Biochemist: The target is the RES domain-containing protein from Streptomyces lunaelactis.

Target sequence: MLAGKVPASWRQRRSAVRAEIVDQRPFIDVEDPASHAVLTEALAVVLATLGADRLDVPTVRGCDRRVTRAVSQWIHDQADDHGRRTYAGVRYLSKIDSTWECWAVFDDTVIACQEIRTITRSMPEIRSIQDLFGILIY

Starting minibinder: RARAVFDLHPDGRIRISRVDDDDDDGPVLVLQRDRDGDIYRPVPELYPDDDPDDLLDAYAFAYLEAEDGRLRFWVVARNVDR

Structural biologist: Every structure and outcome here is computed, so better or worse refers to a predicted interface and never to a measured affinity.

Biochemist: In the first round, does Leu46→Asp/Arg72→Thr leave the binder's predicted affinity intact?

Structural biologist: Yes, it is intact, and the starting design stays the parent sequence. On the binder's fifth strand, Arg72 forms a salt bridge with target Glu20 but lies near the like-charged Arg18. Threonine gives up both and packs on Arg18, so attraction and repulsion may cancel. Asp46, in a binder loop, only grazes target Arg65.

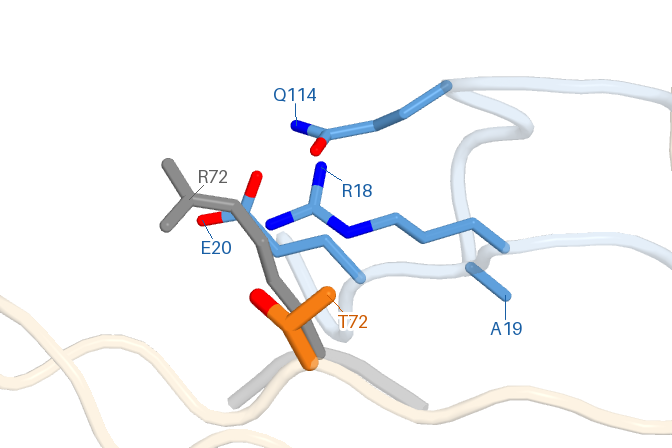
Arg72→Thr beside target Arg18 and Glu20, with the old side chain gray, the new one orange and target residues blue. These views use one predicted model apiece and draw its polar contacts as dashes; the text goes by what most predictions agree on, which may be fewer bonds.

Biochemist: Would swapping the parent sequence for Arg13→Leu/Arg35→Leu improve predicted binding?

Structural biologist: No, it's a lateral change. Neither arginine has a firm contact. The binder's Leu13 now packs on target Ala112, while its loop residue Leu35 lies against Thr99 and Glu101 and makes a backbone hydrogen bond to Thr99. These additions bring no clear benefit.

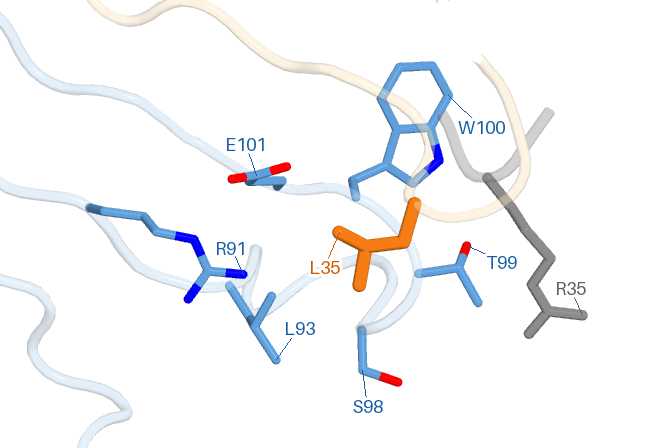
Arg35→Leu near target Thr99, Trp100 and Glu101, with the old binder laid onto the new pose.

Biochemist: What is the predicted verdict on Arg35→Glu/Tyr40→Phe/Arg70→Ser: help, hindrance or neither?

Structural biologist: Neither, really. In the binder's loop, Glu35 makes no lasting contact, while Phe40 reaches target Trp103, which the tyrosine does not. On strand five, Ser70 forfeits the arginine's salt bridge to target Glu20. New aromatic packing may offset that loss.

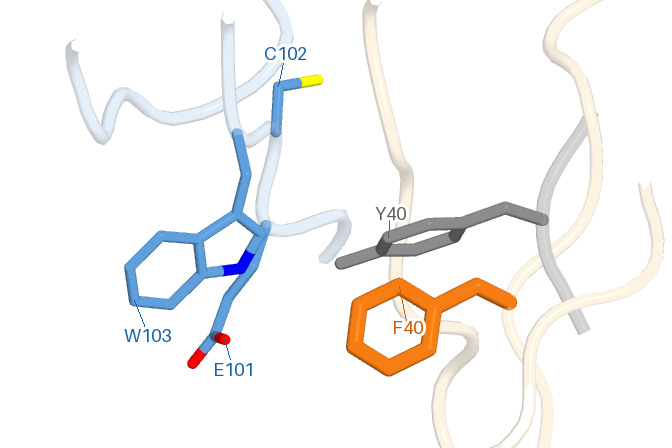
Tyr40→Phe beside target Glu101, Cys102 and Trp103.

Biochemist: Is the Asp25→Glu/Glu65→Asp variant expected to lose affinity?

Structural biologist: No, predicted affinity is preserved. The binder's loop residue 25 leaves target His76 and the like-charged Asp77 to hydrogen-bond with Gln73. On strand four, the shorter Asp65 loses the salt bridge to target Arg18, perhaps cancelling any relief from repulsion.

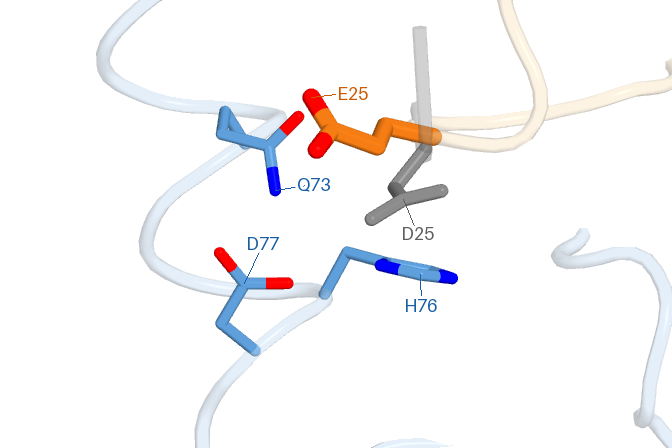
Asp25→Glu near target Gln73, His76 and Asp77.

Biochemist: Is predicted binding lost with Gly26→Tyr/Tyr40→Val/Asp53→Glu?

Structural biologist: No, it's gained, and this becomes the parent sequence. Each position goes from little or no contact to a definite one. In the binder's loops, Tyr26 packs on target His76 and hydrogen-bonds through backbone with Ser72, and Val40 settles against Trp100. On the binder's helix, Glu53 reaches target Trp10, presumably thanks to its extra methylene. Covering these rings plausibly helps, though no edit can take the credit alone.

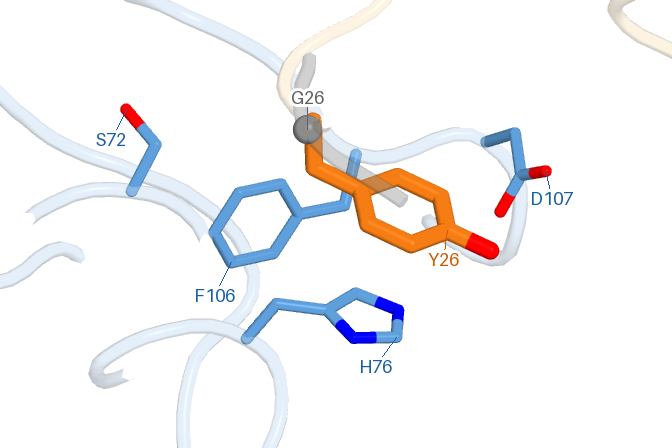
Gly26→Tyr among target Ser72, His76, Phe106 and Asp107.

Biochemist: Does Ala2→Ser/Ile14→Leu leave predicted affinity intact?

Structural biologist: It actually increases, and both edits are carried forward. The binder's Ser2, like the alanine, stays off the target. On strand two, Ile14 packs on target Cys113, whereas Leu14 packs on Val17, and binder Arg18 regains a salt bridge to target Asp107. Leucine's different branching may suit this hydrophobic patch, but the serine's share is unknown.

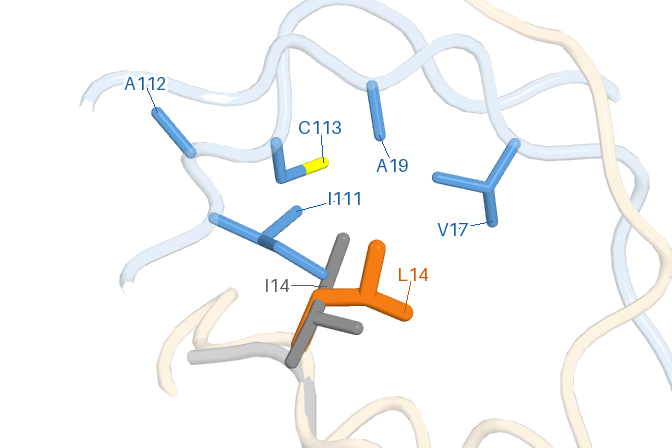
Ile14→Leu near target Val17, Ile111 and Cys113.

Biochemist: Would replacing the parent sequence with Val40→Tyr/Glu53→Asp improve the prediction?

Structural biologist: No, it's a setback. Restoring these original binder residues removes the packing of position 40 on target Trp100 and of position 53 on Trp10. Tyr26 is still present, which suggests that at least one of those tryptophan contacts matters.

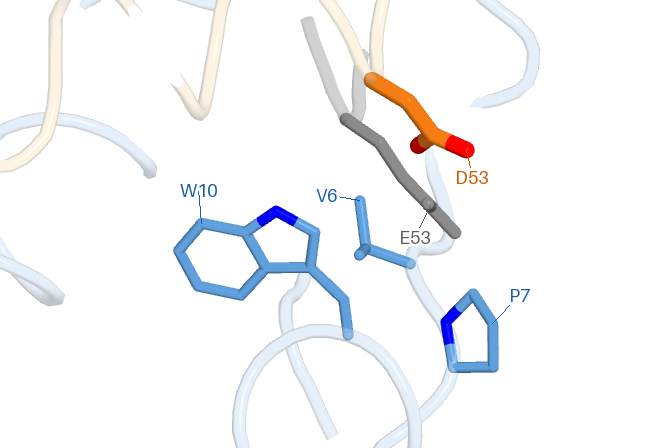
Glu53→Asp beside target Val6, Pro7 and Trp10.

Biochemist: And your verdict on Pro52→Asp/Glu65→Ser?

Structural biologist: A predicted hindrance, so we keep the parent sequence. Pro52, on the binder's helix, brushes target Val6 and Ile135. Aspartate packs on Val6, putting a charge against a nonpolar side chain, and Ser65 loses the salt bridge to target Arg18. Losing that bridge is tolerated in the Asp65 variant, so it may not be the whole explanation.

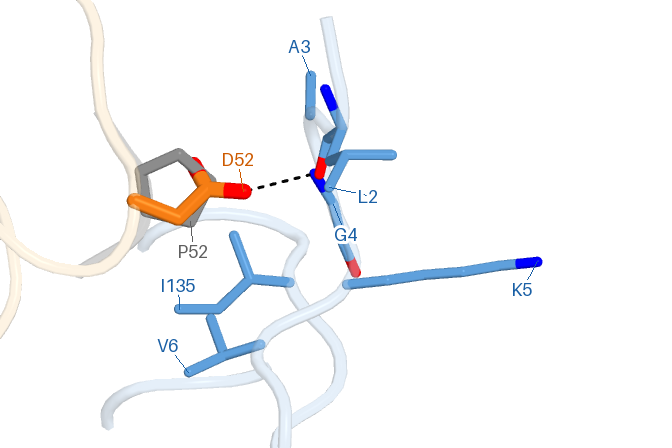
Pro52→Asp near target Val6 and Ile135.

Biochemist: Does the Tyr26→Thr/Arg72→Val variant lose predicted affinity?

Structural biologist: No, it is preserved, and the parent sequence stands. The binder's Thr26 lets go of target His76 and only skims Ser72. Val72 keeps packing on target Glu20 and adds Arg18, shedding both the salt bridge and the repulsion. Neither the ring at 26 nor the charge at 72 looks essential.

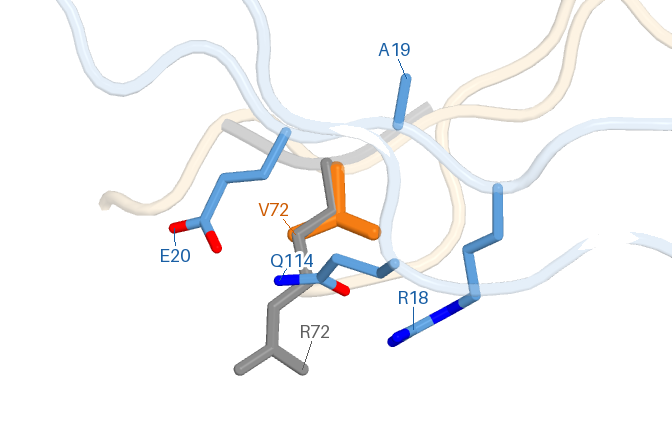
Arg72→Val beside target Arg18 and Glu20.

Biochemist: Does modelled binding decline with Ile39→Pro/Leu46→Asp/Leu71→Ile?

Structural biologist: No, it improves, giving a new parent sequence. The binder's loop positions 39 and 46 have no stable target contact before or after. On strand five, Ile71 keeps leucine's backbone pairing with target Ile21 and its packing on Ile21, Phe27 and Trp103. These contacts don't explain the gain. Isoleucine generally favors strands and proline stiffens loops, so the binder may hold its shape better.

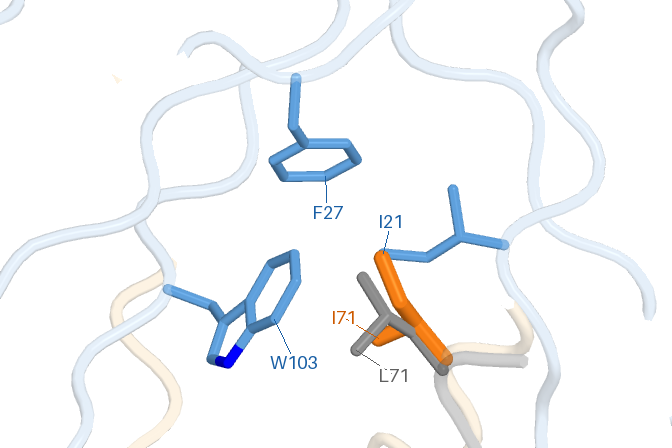
Leu71→Ile against target Ile21, Phe27 and Trp103.

Biochemist: Does predicted affinity survive Leu29→Met/Glu53→Met/Glu65→Lys?

Structural biologist: No, it drops sharply, and the edits are discarded. On the binder's third strand, Met29 keeps its backbone pairing with target Val105 but loses the side-chain packing. Met53 still covers target Trp10 and adds Pro7. Lys65 replaces the partner of target Arg18 with a like charge that makes no contact, and binder Pro44 comes away from target Leu132 and Phe133. The charge reversal is a reasonable suspect, but it isn't isolated.

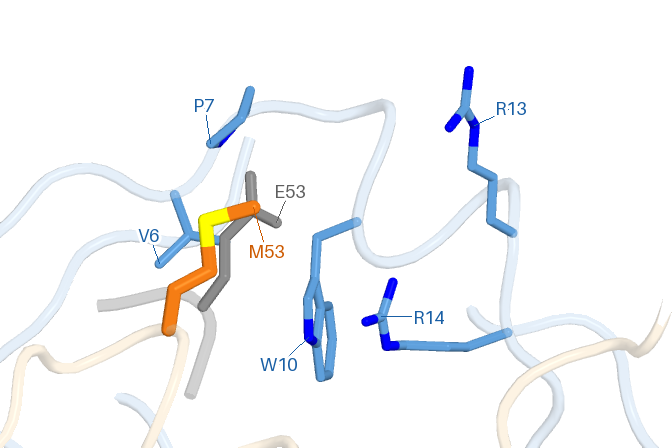
Glu53→Met near target Pro7 and Trp10.

Biochemist: Would trading the parent sequence for Phe6→Val/Ala66→Ile improve predicted binding?

Structural biologist: Yes, an improvement, and it becomes the parent sequence. On the binder's first strand, Phe6 hardly reaches target Ile111, while the smaller valine packs on it, and binder Leu14 adds Ile111 and Cys113. On strand four, Ile66 offers target Trp103 more nonpolar surface than alanine does. Both new residues favor strands, and either may tighten the hydrophobic fit.

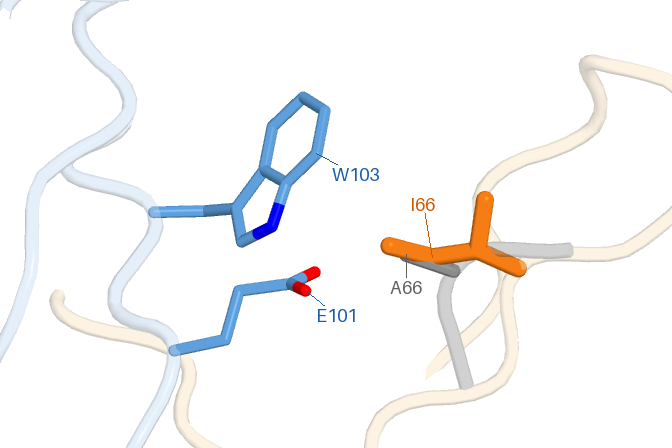
Ala66→Ile beside target Glu101 and Trp103.

Biochemist: Is Ile71→Val/Phe73→Leu predicted to help, hinder or do neither?

Structural biologist: To hinder, so the parent sequence stays. Both binder residues keep their backbone pairing, with target Ile21 and Ala19 respectively. But Val71 no longer reaches target Phe27, and Leu73 loses Ile111. The smaller side chains probably leave this hydrophobic surface underfilled.

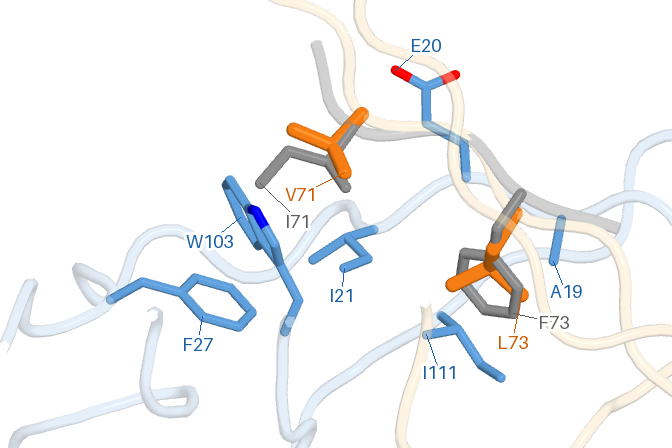
Ile71→Val/Phe73→Leu among target Ala19, Ile21, Phe27, Trp103 and Ile111.

Biochemist: Does the Gly12→Ser/Ala77→Ile/Arg78→Leu variant lose affinity in the model?

Structural biologist: Yes, a great deal, and it is set aside. The binder's Ser12 gains a backbone hydrogen bond to target Cys113, but strand five rearranges. Ala77 pairs with target Ser15 and packs on Val17, whereas Ile77 loses both and meets Trp10 and Ile129. Binder residue 78 moves from target Arg14 to Val17. Disrupted strand pairing may outweigh the new hydrophobic contacts.

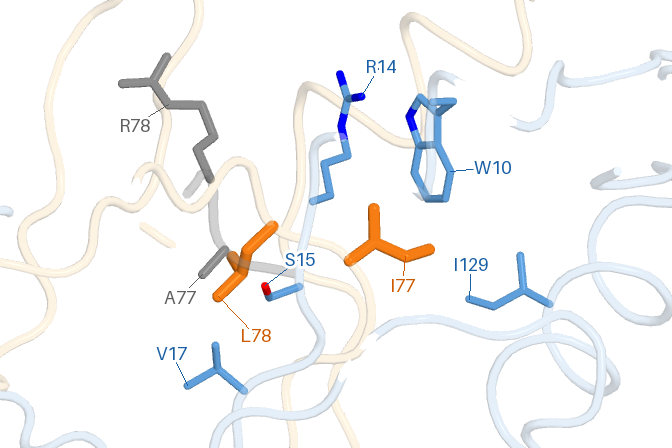
Ala77→Ile/Arg78→Leu near target Trp10, Arg14, Ser15, Val17 and Ile129, with the old binder laid onto the new pose.

Biochemist: Is predicted binding lost with Tyr26→Glu/Leu29→Lys?

Structural biologist: No, it's preserved, with no change of parent sequence. The binder's Glu26 still packs on target His76, although it loses Gln73 and the tyrosine's hydrogen bond to Asp77, and sits near the like-charged Asp107. Lys29 keeps the backbone pairing with target Val105, which is leucine's only contact in the parent sequence. That may be why a charge is tolerated there.

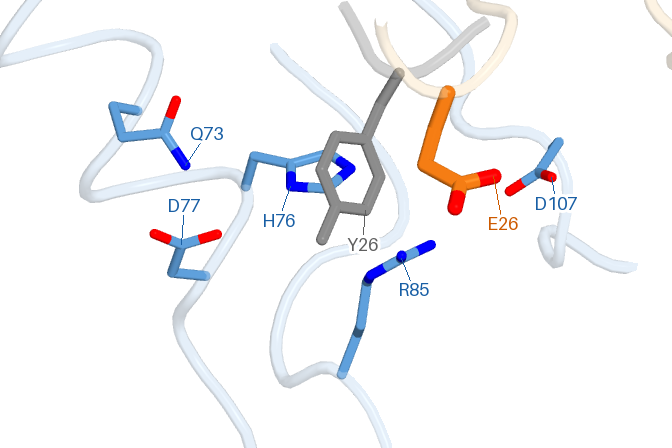
Tyr26→Glu near target Gln73, His76, Asp77 and Asp107.

Biochemist: Does Glu53→Arg/Ala77→Glu leave computed affinity intact?

Structural biologist: No, it falls steeply, and neither edit is kept. The binder's Arg53 abandons target Trp10 and merely grazes Val6. Glu77 retains the pairing with target Ser15 but sets a carboxylate beside nonpolar Val17. Both larger residues tried at 77 come with large losses, which hints at a preference for something small, though neither is tested alone.

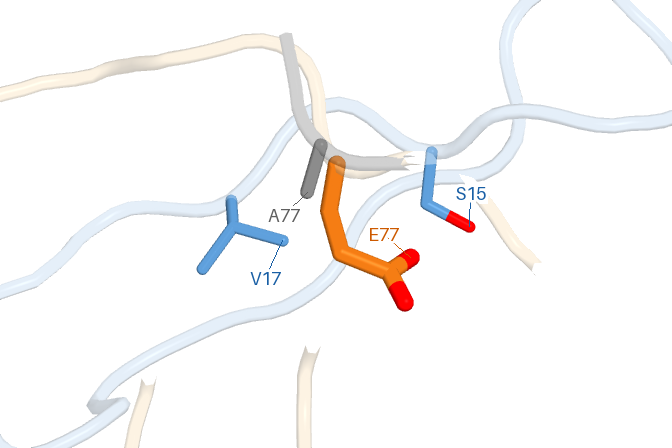
Ala77→Glu beside target Ser15 and Val17.

Biochemist: Would Leu8→Asp/Leu29→Glu/Tyr47→Phe be a predicted improvement on the parent sequence?

Structural biologist: No, a major setback, and the binder shifts on the target. On strand one, Asp8 loses leucine's packing on target Ile116. Glu29 loses the backbone pairing with target Val105, which methionine and lysine both retain. The loop's Phe47 packs on target Phe133 just as tyrosine does, so the acidic edits are the likelier causes.

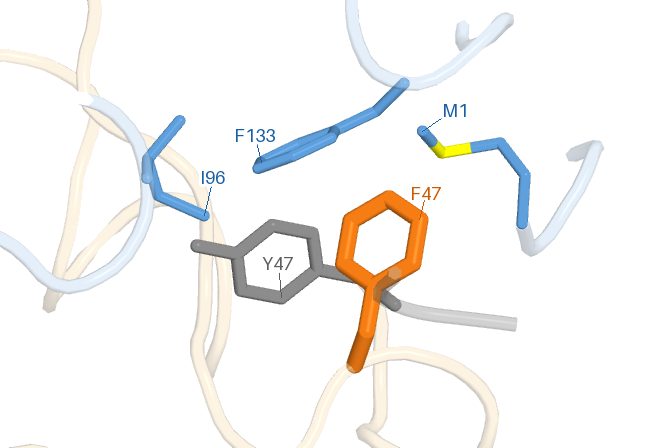
Tyr47→Phe near target Met1, Ile96 and Phe133.

Biochemist: How do the predictions judge Ser17→Thr/Val40→Tyr/Pro42→Asn: help, hindrance or neither?

Structural biologist: A hindrance, and the parent sequence is unchanged. Binder position 17 stays off the target. Tyr40 leaves target Trp100 for Pro124, Glu125 and Ser128, while Asn42 gives up proline's packing on Leu132 and Phe133. Binder Pro44 also loses Leu132, suggesting that the loop's hydrophobic hold loosens.

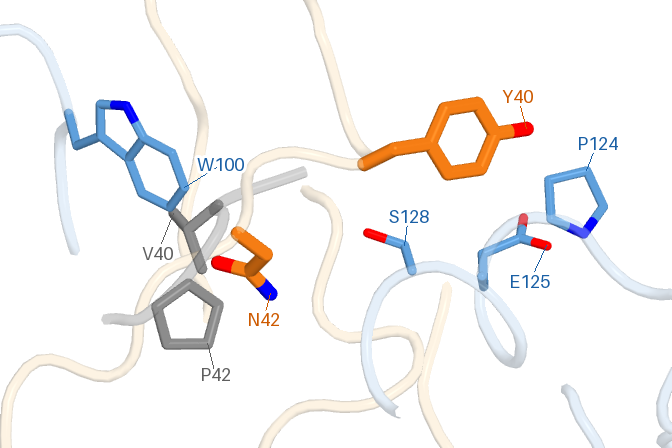
Val40→Tyr/Pro42→Asn near target Trp100, Pro124, Glu125 and Ser128, with the old binder laid onto the new pose.

Biochemist: Which design comes out best overall?

Structural biologist: The parent sequence established by Phe6→Val/Ala66→Ile, which also carries Ala2→Ser/Ile14→Leu/Gly26→Tyr/Ile39→Pro/Tyr40→Val/Leu46→Asp/Asp53→Glu/Leu71→Ile. It is predicted to bind far better than the start, with a confidently modelled interface.

Its sequence is: RSRAVVDLHPDGRLRISRVDDDDDDYPVLVLQRDRDGDPVRPVPEDYPDDDPEDLLDAYAFAYLEIEDGRIRFWVVARNVDR

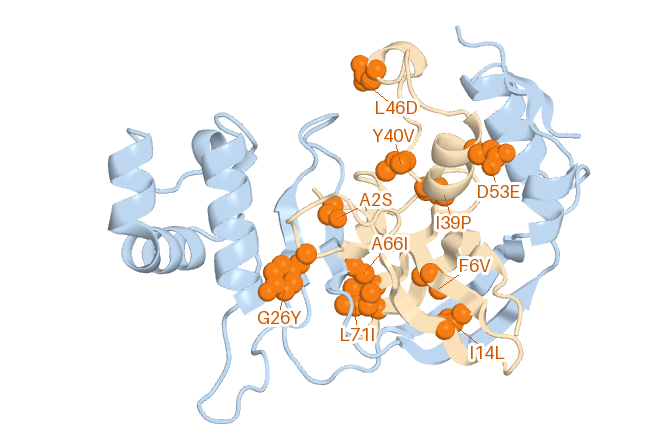
The whole final complex, with the target pale blue, the binder pale orange and side chains that differ from the start as orange spheres.

Biochemist: So what does this target want from a binder?

Structural biologist: The predictions favor backbone pairing along two target strands: binder residues 71 to 79 run beside target Ile21 to Arg13, and binder residues 29 to 35 beside target Val105 to Thr99. Around these, they favor well-fitted hydrophobic side chains. The binder's Val6, Leu14 and Phe73 meet target Ile111, its Leu8 meets Ile116, and its Ile66 and Ile71 meet Trp103. Binder Val40 and Glu53 cover target Trp100 and Trp10, while its prolines at 42 and 44 lie on Leu132 and Phe133. Binder positions 26 and 72 look more permissive.

Most edits come in groups, so the cautions are inferences. The predictions argue against shrinking binder residues 71 and 73 together, enlarging Ala77, restoring tyrosine at 40, replacing Pro42 or Pro52 with polar residues, putting acids at 8 and 29, or making 65 positive near target Arg18. Extra contacts appear to be worth little when they come at the cost of strand pairing or existing hydrophobic packing.